The target is an antirestriction protein from an unclassified Paraburkholderia.

Target sequence: MARKKPAGIVAKLVPESRRLRFLPKMLGKFLWPVAENLVYSCAAKLSPEYAHGAWNFYELSNGSFYLAPRAPERMTLRIEGNQFDSTMSADAAGITISLFVLNRLIWTIHEQGGNYDPQVEQYYALREYAKQHAEGGLILRAID

Starting nanobody binder (both chains numbered sequentially): EVQLVESGGGLVQAGGSLRLSCVASGIDLSKHLVAWYRQPPGNERDWVATIMGDLTAYADSVKGRFTVSRDNAKNTLYLQMNSLEPEDTATYYCWDANSEIWGQGTLVTVSS

All structures and binding outcomes here are computed, not measured.

## Design 1

In the binder's CDR2, Thr50 packs against target Val34, and Leu55 against target Val34 and Leu38. In CDR3, Trp95 rests on target Phe30. What do T50I, L55M and W95Y do together?

Prediction: Predicted affinity increases, making this the current lead. Ile50 adds target Phe30 and Pro33, Met55 extends to target Arg104 and Thr108, and Tyr95 adds target Lys29. Binder Thr56 loses a backbone hydrogen bond to target Asn37. Fuller coverage of a largely nonpolar surface probably helps, though no single substitution can be credited.

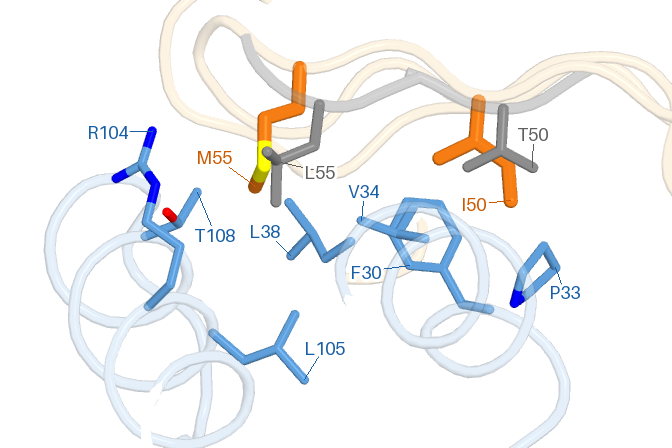
L55M and T50I near target Phe30, Val34 and Leu38, with old side chains gray, new ones orange and target residues blue. In every panel, a dashed line is a polar contact in that particular model; a bond that most other predictions lack is treated as absent in the text.

## Design 2

Binder Ile50 sits against target Phe30, Pro33 and Val34, while Asp54 in CDR2 forms a salt bridge with target Arg104. How do I50R and D54E fare?

Prediction: Predicted affinity decreases sharply, and no reliable binding pose emerges. Glutamate preserves the negative charge, so the likelier cause is a long, charged arginine among nonpolar neighbors.

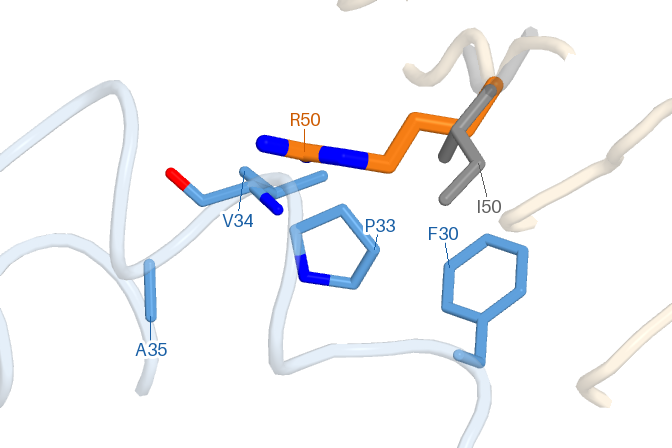
I50R overlaid on the earlier design's pose, beside target Phe30, Pro33 and Val34.

## Design 3

In CDR2, Gly53 grazes target Thr108 and Gln112, and Thr56 makes no consistent contact. Binder Tyr95 packs against target Lys29 and Phe30. What follows from G53L, T56S and Y95G?

Prediction: There is a large decrease in predicted affinity, and the binder cannot be placed with confidence. Removing the ring at 95 plausibly leaves a gap, although the other substitutions may contribute.

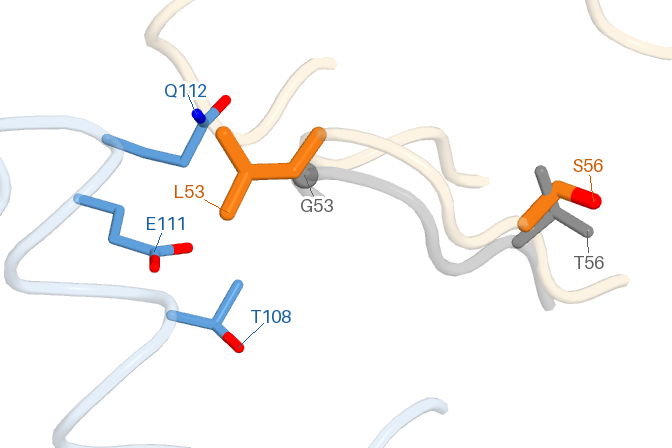
G53L and T56S overlaid on the earlier design's pose, with target Thr108, Glu111 and Gln112.

## Design 4

Ala35 in CDR1 touches target Phe30, as does binder Ile50, which also meets target Pro33 and Val34. What happens with A35E and I50V?

Prediction: Predicted affinity decreases steeply, leaving the pose uncertain. Burying a carboxylate against a phenyl ring is probably costly, and the shorter valine may loosen the packing too.

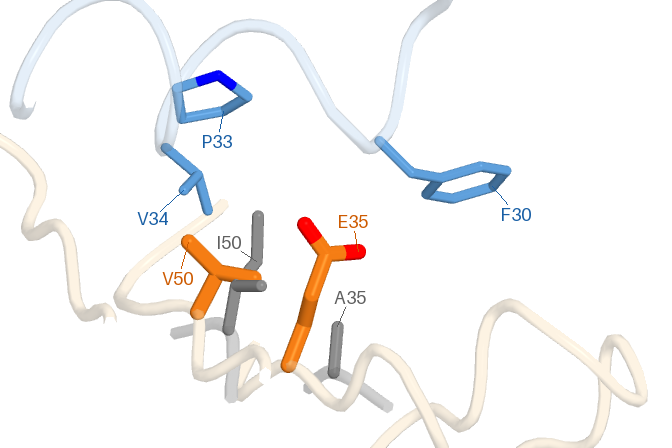
I50V and A35E near target Phe30, Pro33 and Val34.

## Design 5

In CDR1, Lys31 lightly touches target Gln112 and Gly113, and His32 brushes target Gln112. What is the effect of K31L and H32S?

Prediction: Predicted affinity increases, and this design becomes the current lead. Both new residues remain marginal, with binder Leu31 near target Glu111 and Gln112, and Ser32 near target Gln112. These contacts do not explain the gain.

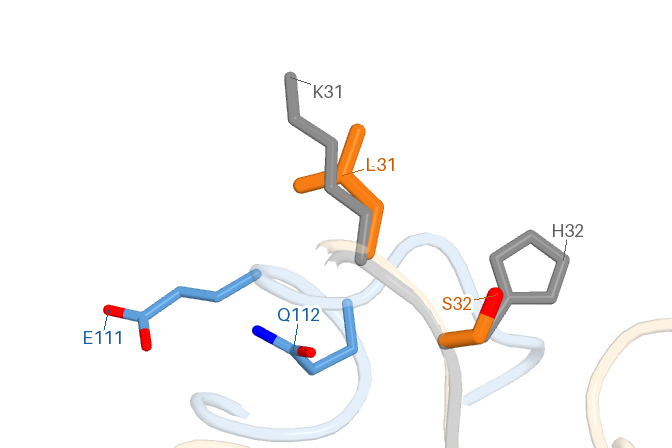
K31L and H32S beside target Glu111 and Gln112.

## Design 6

Binder Ser32 grazes target Gln112, Leu33 in CDR1 packs against target Phe30 and Gln112, and Tyr95 covers target Lys29 and Phe30. How does the combination S32R, L33Y and Y95F perform?

Prediction: A large decrease in predicted affinity follows. Arg32 makes a backbone hydrogen bond to target Gln112, and Tyr33 bonds to the backbone of target Phe30. However, Phe95 and framework Tyr37 both lose target Lys29, and binder Met52 loses target Phe30. The new bonds apparently cannot offset the disturbed packing.

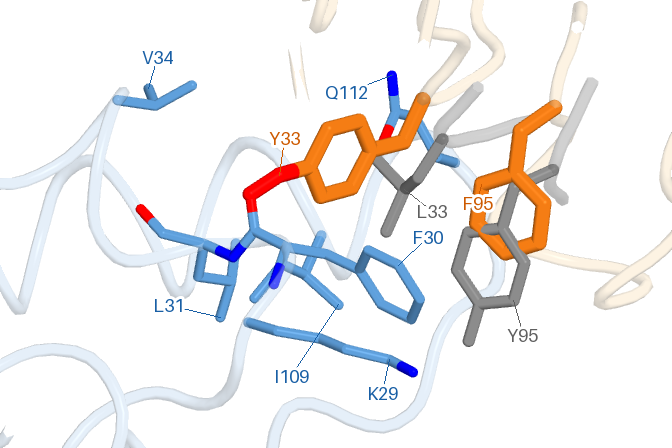
L33Y and Y95F with target Lys29, Phe30 and Gln112.

## Design 7

Ala57 in CDR2 only just reaches target Val34 and Asn37. What does A57L do?

Prediction: Predicted affinity increases greatly, giving a new current lead. Leu57 packs against both target residues, while binder Met55 gives up target Thr108. The larger nonpolar side chain probably fills space along the target helix that alanine leaves open.

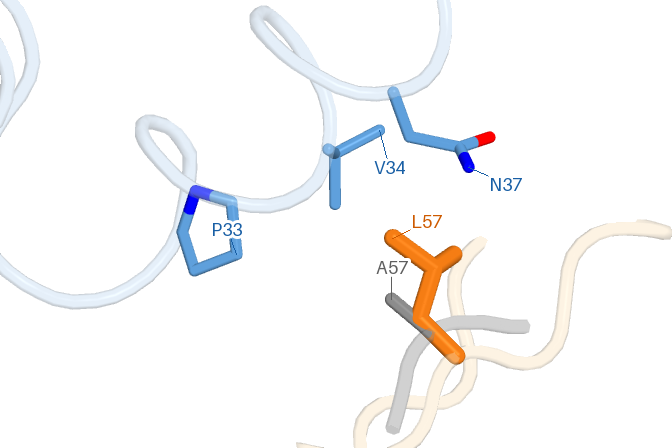
A57L beside target Pro33, Val34 and Asn37.

## Design 8

Met52 in CDR2 nestles among target Phe30, Leu31, Val34, Leu105, Thr108 and Ile109. Binder Leu31 skims target Gln112, and Gly53 skims target Thr108 and Gln112. What comes of L31S, M52F and G53D?

Prediction: Predicted affinity is essentially unchanged, so the current lead stays. Ser31 remains peripheral, and Asp53 forms a salt bridge with target Arg104 and packs against target Thr108. Phe52 keeps most of methionine's partners but loses target Ile109, while binder Ile50 and Met55 lose target Val34. Gains and losses may cancel.

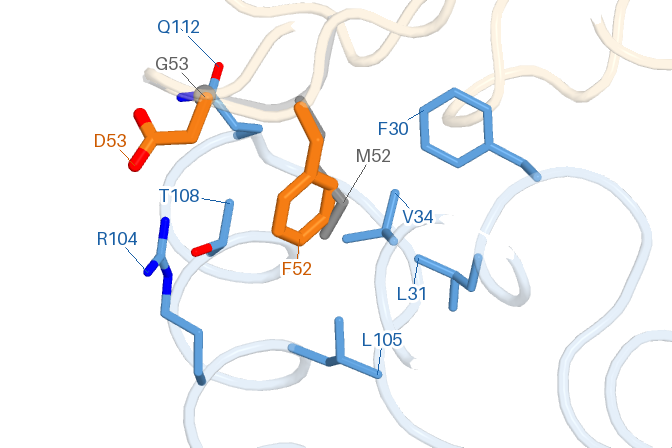
M52F and G53D with target Phe30, Val34, Arg104 and Thr108.

## Design 9

Binder Leu33 lies against target Phe30, Ile109 and Gln112. How does its isomer fare in L33I?

Prediction: Predicted affinity decreases sharply. Ile33 keeps the same partners, but binder Tyr37 and Tyr95 lose their packing against target Lys29. Branching closer to the backbone may shift how the binder sits, suggesting that shape matters here as well as hydrophobicity.

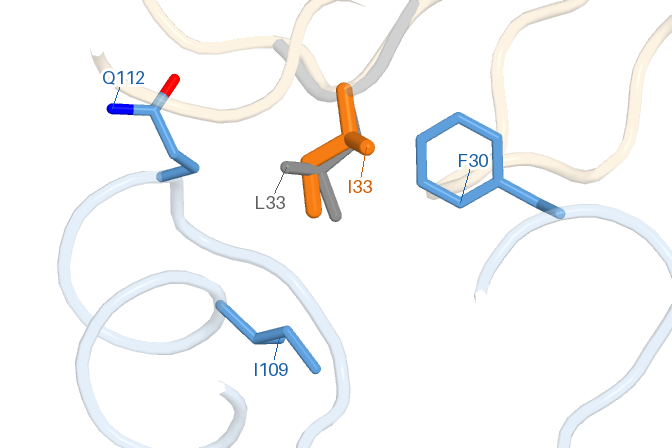
L33I among target Phe30, Ile109 and Gln112.

## Design 10

In CDR3, Ala97 touches target Phe30, and Asn98 hydrogen-bonds to the backbone of target Gln112. What do A97R and N98L bring?

Prediction: Predicted affinity holds about level, and neither substitution is kept. Arg97 packs against target Phe30 and Leu31, while Leu98 trades the hydrogen bond for contact with target Gly113. This part of CDR3 seems tolerant of different chemistry.

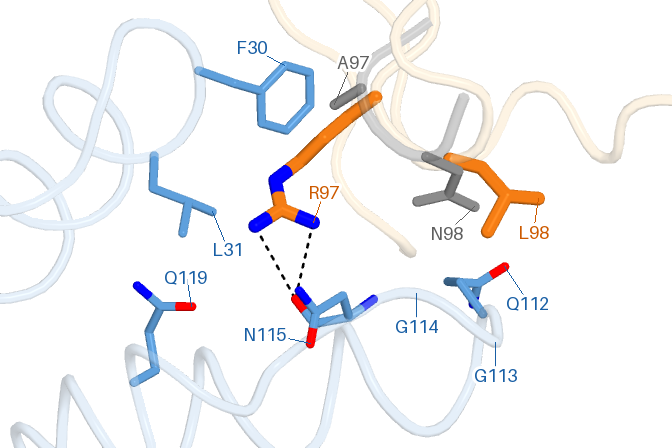
A97R and N98L near target Phe30, Leu31, Gln112 and Gly113.

## Design 11

Binder Met55 covers target Val34 and Leu38, and Leu57 covers target Val34 and Asn37. What happens with M55R and L57A?

Prediction: Predicted affinity decreases heavily, with no dependable pose. The pair undoes the helpful leucine and brings a positive charge toward target Arg104, and both changes probably hurt.

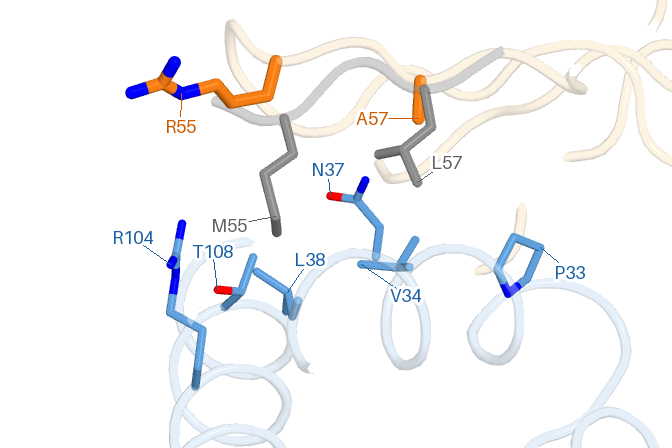
M55R and L57A overlaid on the earlier design's pose, with target Val34, Asn37, Leu38 and Arg104.

## Design 12

Binder Met55 packs against target Val34 and Leu38, not far from target Arg104. What is the result of M55D?

Prediction: Predicted affinity decreases. Asp55 forms a salt bridge with target Arg104, but binder Asp54 loses its own, and the nonpolar contacts at 55 disappear. The design seems to give up packing merely to move a salt bridge.

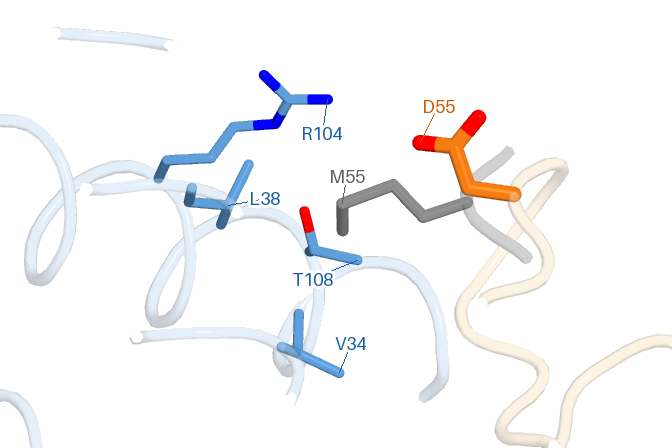
M55D near target Val34, Leu38 and Arg104.

## Design 13

How does M55R alone fare in place of the methionine that rests on target Val34 and Leu38?

Prediction: Here too, predicted affinity decreases. Arg55 hydrogen-bonds to target Asn37 but sits close to the like charge of target Arg104, and binder Asp54 loses its salt bridge. Since either charge at 55 is unfavorable, lost nonpolar packing is the likely common cause. The drop is milder than in design 11, again pointing to the value of Leu57.

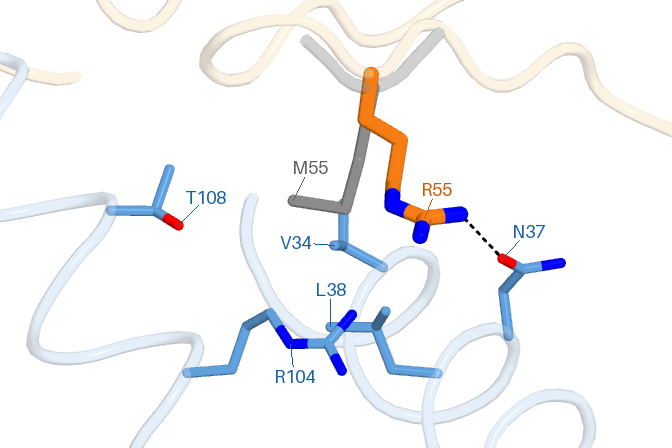
M55R near target Val34, Asn37, Leu38 and Arg104.

## Design 14

Binder Leu33 meets target Phe30, Ile109 and Gln112, while the binder's own Val34 hardly reaches target Phe30. What do L33I and V34L do as a pair?

Prediction: The decrease in predicted affinity is large. Both positions keep their partners, but binder Tyr37 loses packing against target Lys29, and Met52 loses target Phe30 and Leu105. L33I alone could account for the outcome, and V34L does not rescue it.

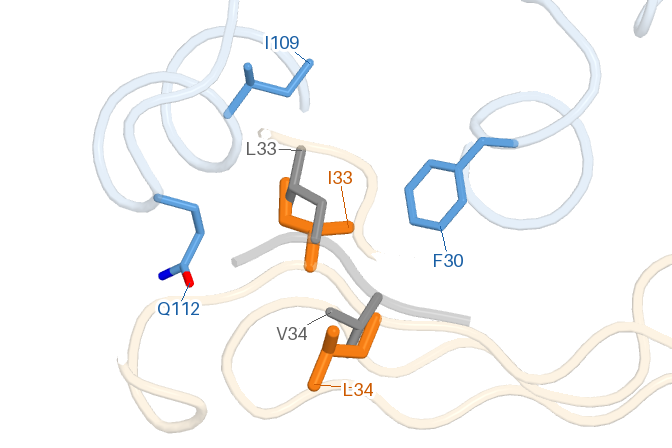
L33I and V34L with target Phe30, Ile109 and Gln112.

## Design 15

Ser30 in CDR1 brushes target Gln112, binder Leu57 packs against target Val34 and Asn37, and Asn98 bonds to the backbone of target Gln112. What follows from S30K, L57I and N98K?

Prediction: Predicted affinity barely changes, and the current lead stands. Lys30 stays peripheral, Ile57 adds target Pro33, and Lys98 keeps the hydrogen bond while reaching target Gly113 and Gly114. Binder Asp54 loses its salt bridge. Position 57 appears to accept either branched isomer, at least in this combination.

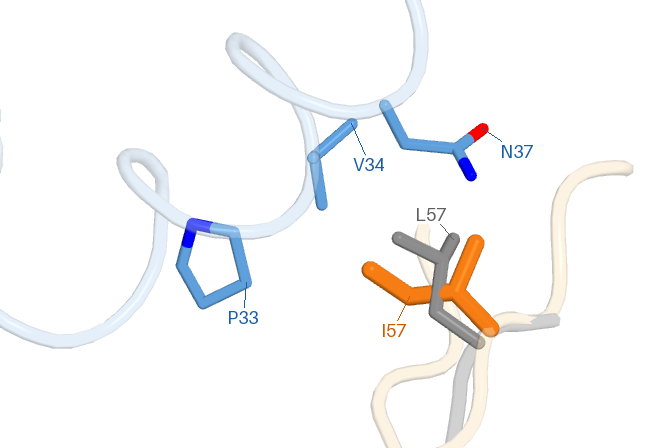
L57I beside target Pro33, Val34 and Asn37.

## Design 16

Binder Leu33 occupies the space between target Phe30, Ile109 and Gln112. What does L33Y do by itself?

Prediction: Predicted affinity decreases markedly. Tyr33 retains those partners and hydrogen-bonds to the backbone of target Ile109, but binder Met52 loses target Leu105, and Asn98 loses its bond to target Gln112. Together with L33I, this suggests a site closely fitted to leucine.

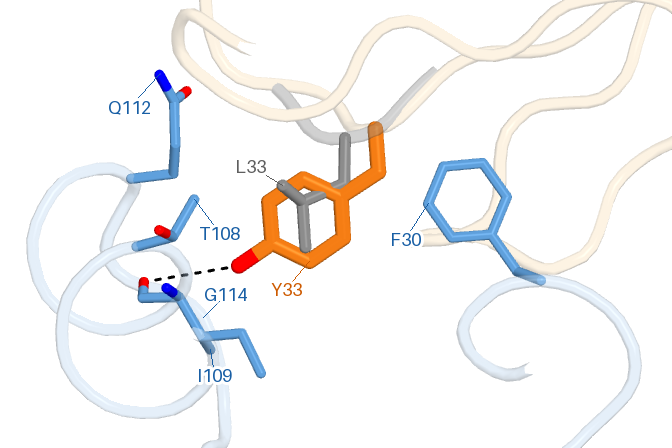
L33Y among target Phe30, Ile109 and Gln112.

## Design 17

Binder Leu31 makes glancing contact with target Gln112, and Tyr95 lies against target Lys29 and Phe30. How do L31G and Y95N fare?

Prediction: Predicted affinity decreases. Gly31 remains marginal, while Asn95 packs against and hydrogen-bonds to target Lys29 but no longer reaches target Phe30. Binder Asp54 and Asn98 also lose their polar links. The missing aromatic ring is a plausible cause, though glycine may also loosen CDR1.

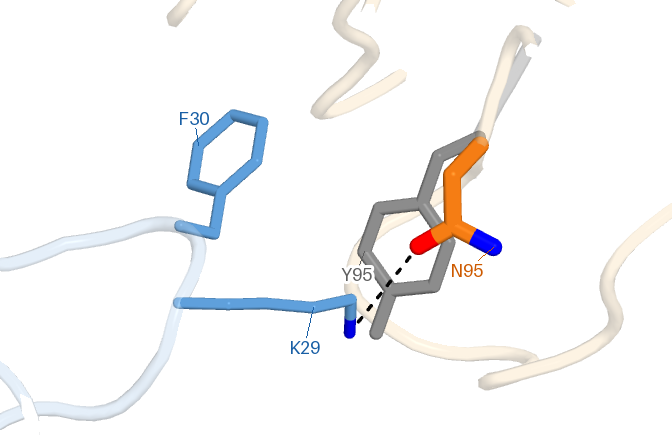
Y95N with target Lys29 and Phe30.

## Design 18

Binder Ala35 presents its methyl group to target Phe30. What is the effect of A35L?

Prediction: Predicted affinity decreases sharply. Leu35 still touches target Phe30, but binder Tyr95 loses that contact, Met52 loses target Leu105, and Asp54 loses its salt bridge. Alanine probably fills the available room already, so extra bulk displaces its neighbors.

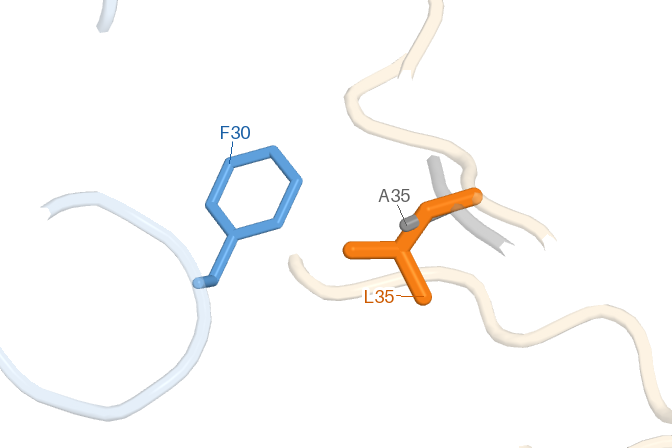
A35L against target Phe30.

## What the predictions favor

Design 7 is the best overall, carrying K31L, H32S, T50I, L55M, A57L and W95Y. Its predicted affinity is far higher than that of the starting binder, and its interface is modelled with confidence.

Final sequence: EVQLVESGGGLVQAGGSLRLSCVASGIDLSLSLVAWYRQPPGNERDWVAIIMGDMTLYADSVKGRFTVSRDNAKNTLYLQMNSLEPEDTATYYCYDANSEIWGQGTLVTVSS

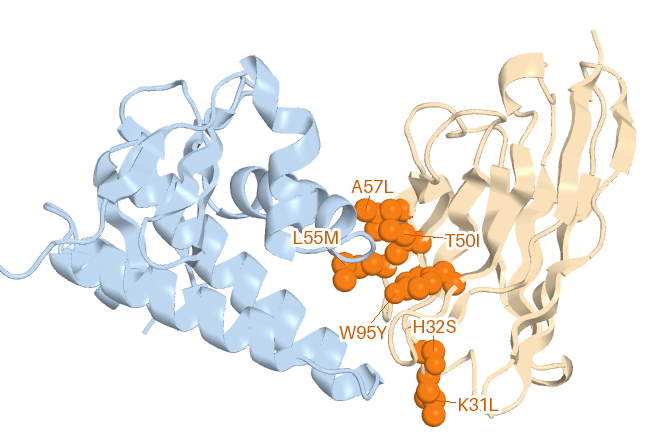
The final complex, with the target pale blue, the binder pale orange and side chains that differ from the start as orange spheres.

The predictions favor a closely fitted, mostly nonpolar surface around target Phe30, supplied by binder Leu33, Ala35, Ile50, Met52, Tyr95 and Ala97. Leucine is preferred at 33 and a small side chain at 35. Position 95 appears to suit tyrosine, which also joins framework Tyr37 and Trp102 against target Lys29.

Along the target helix spanning Trp32 to Leu38, the favored binder has Trp47 and sizeable nonpolar side chains at 50, 55 and 57. Leucine in place of alanine at 57 gives the clearest single gain. Binder Met52 bridges this helix and the one carrying target Leu105 and Ile109.

Binder Asp54 with target Arg104, and Asn98 with target Gln112, add polar links, though each can be lost in combinations that leave predicted affinity level. The predictions argue against either charge at 55, isoleucine or tyrosine at 33, and bulk at 35. Less directly, they disfavor charge at 35 or 50 and removing the ring at 95. New hydrogen bonds or salt bridges generally do not repay disrupted nonpolar packing.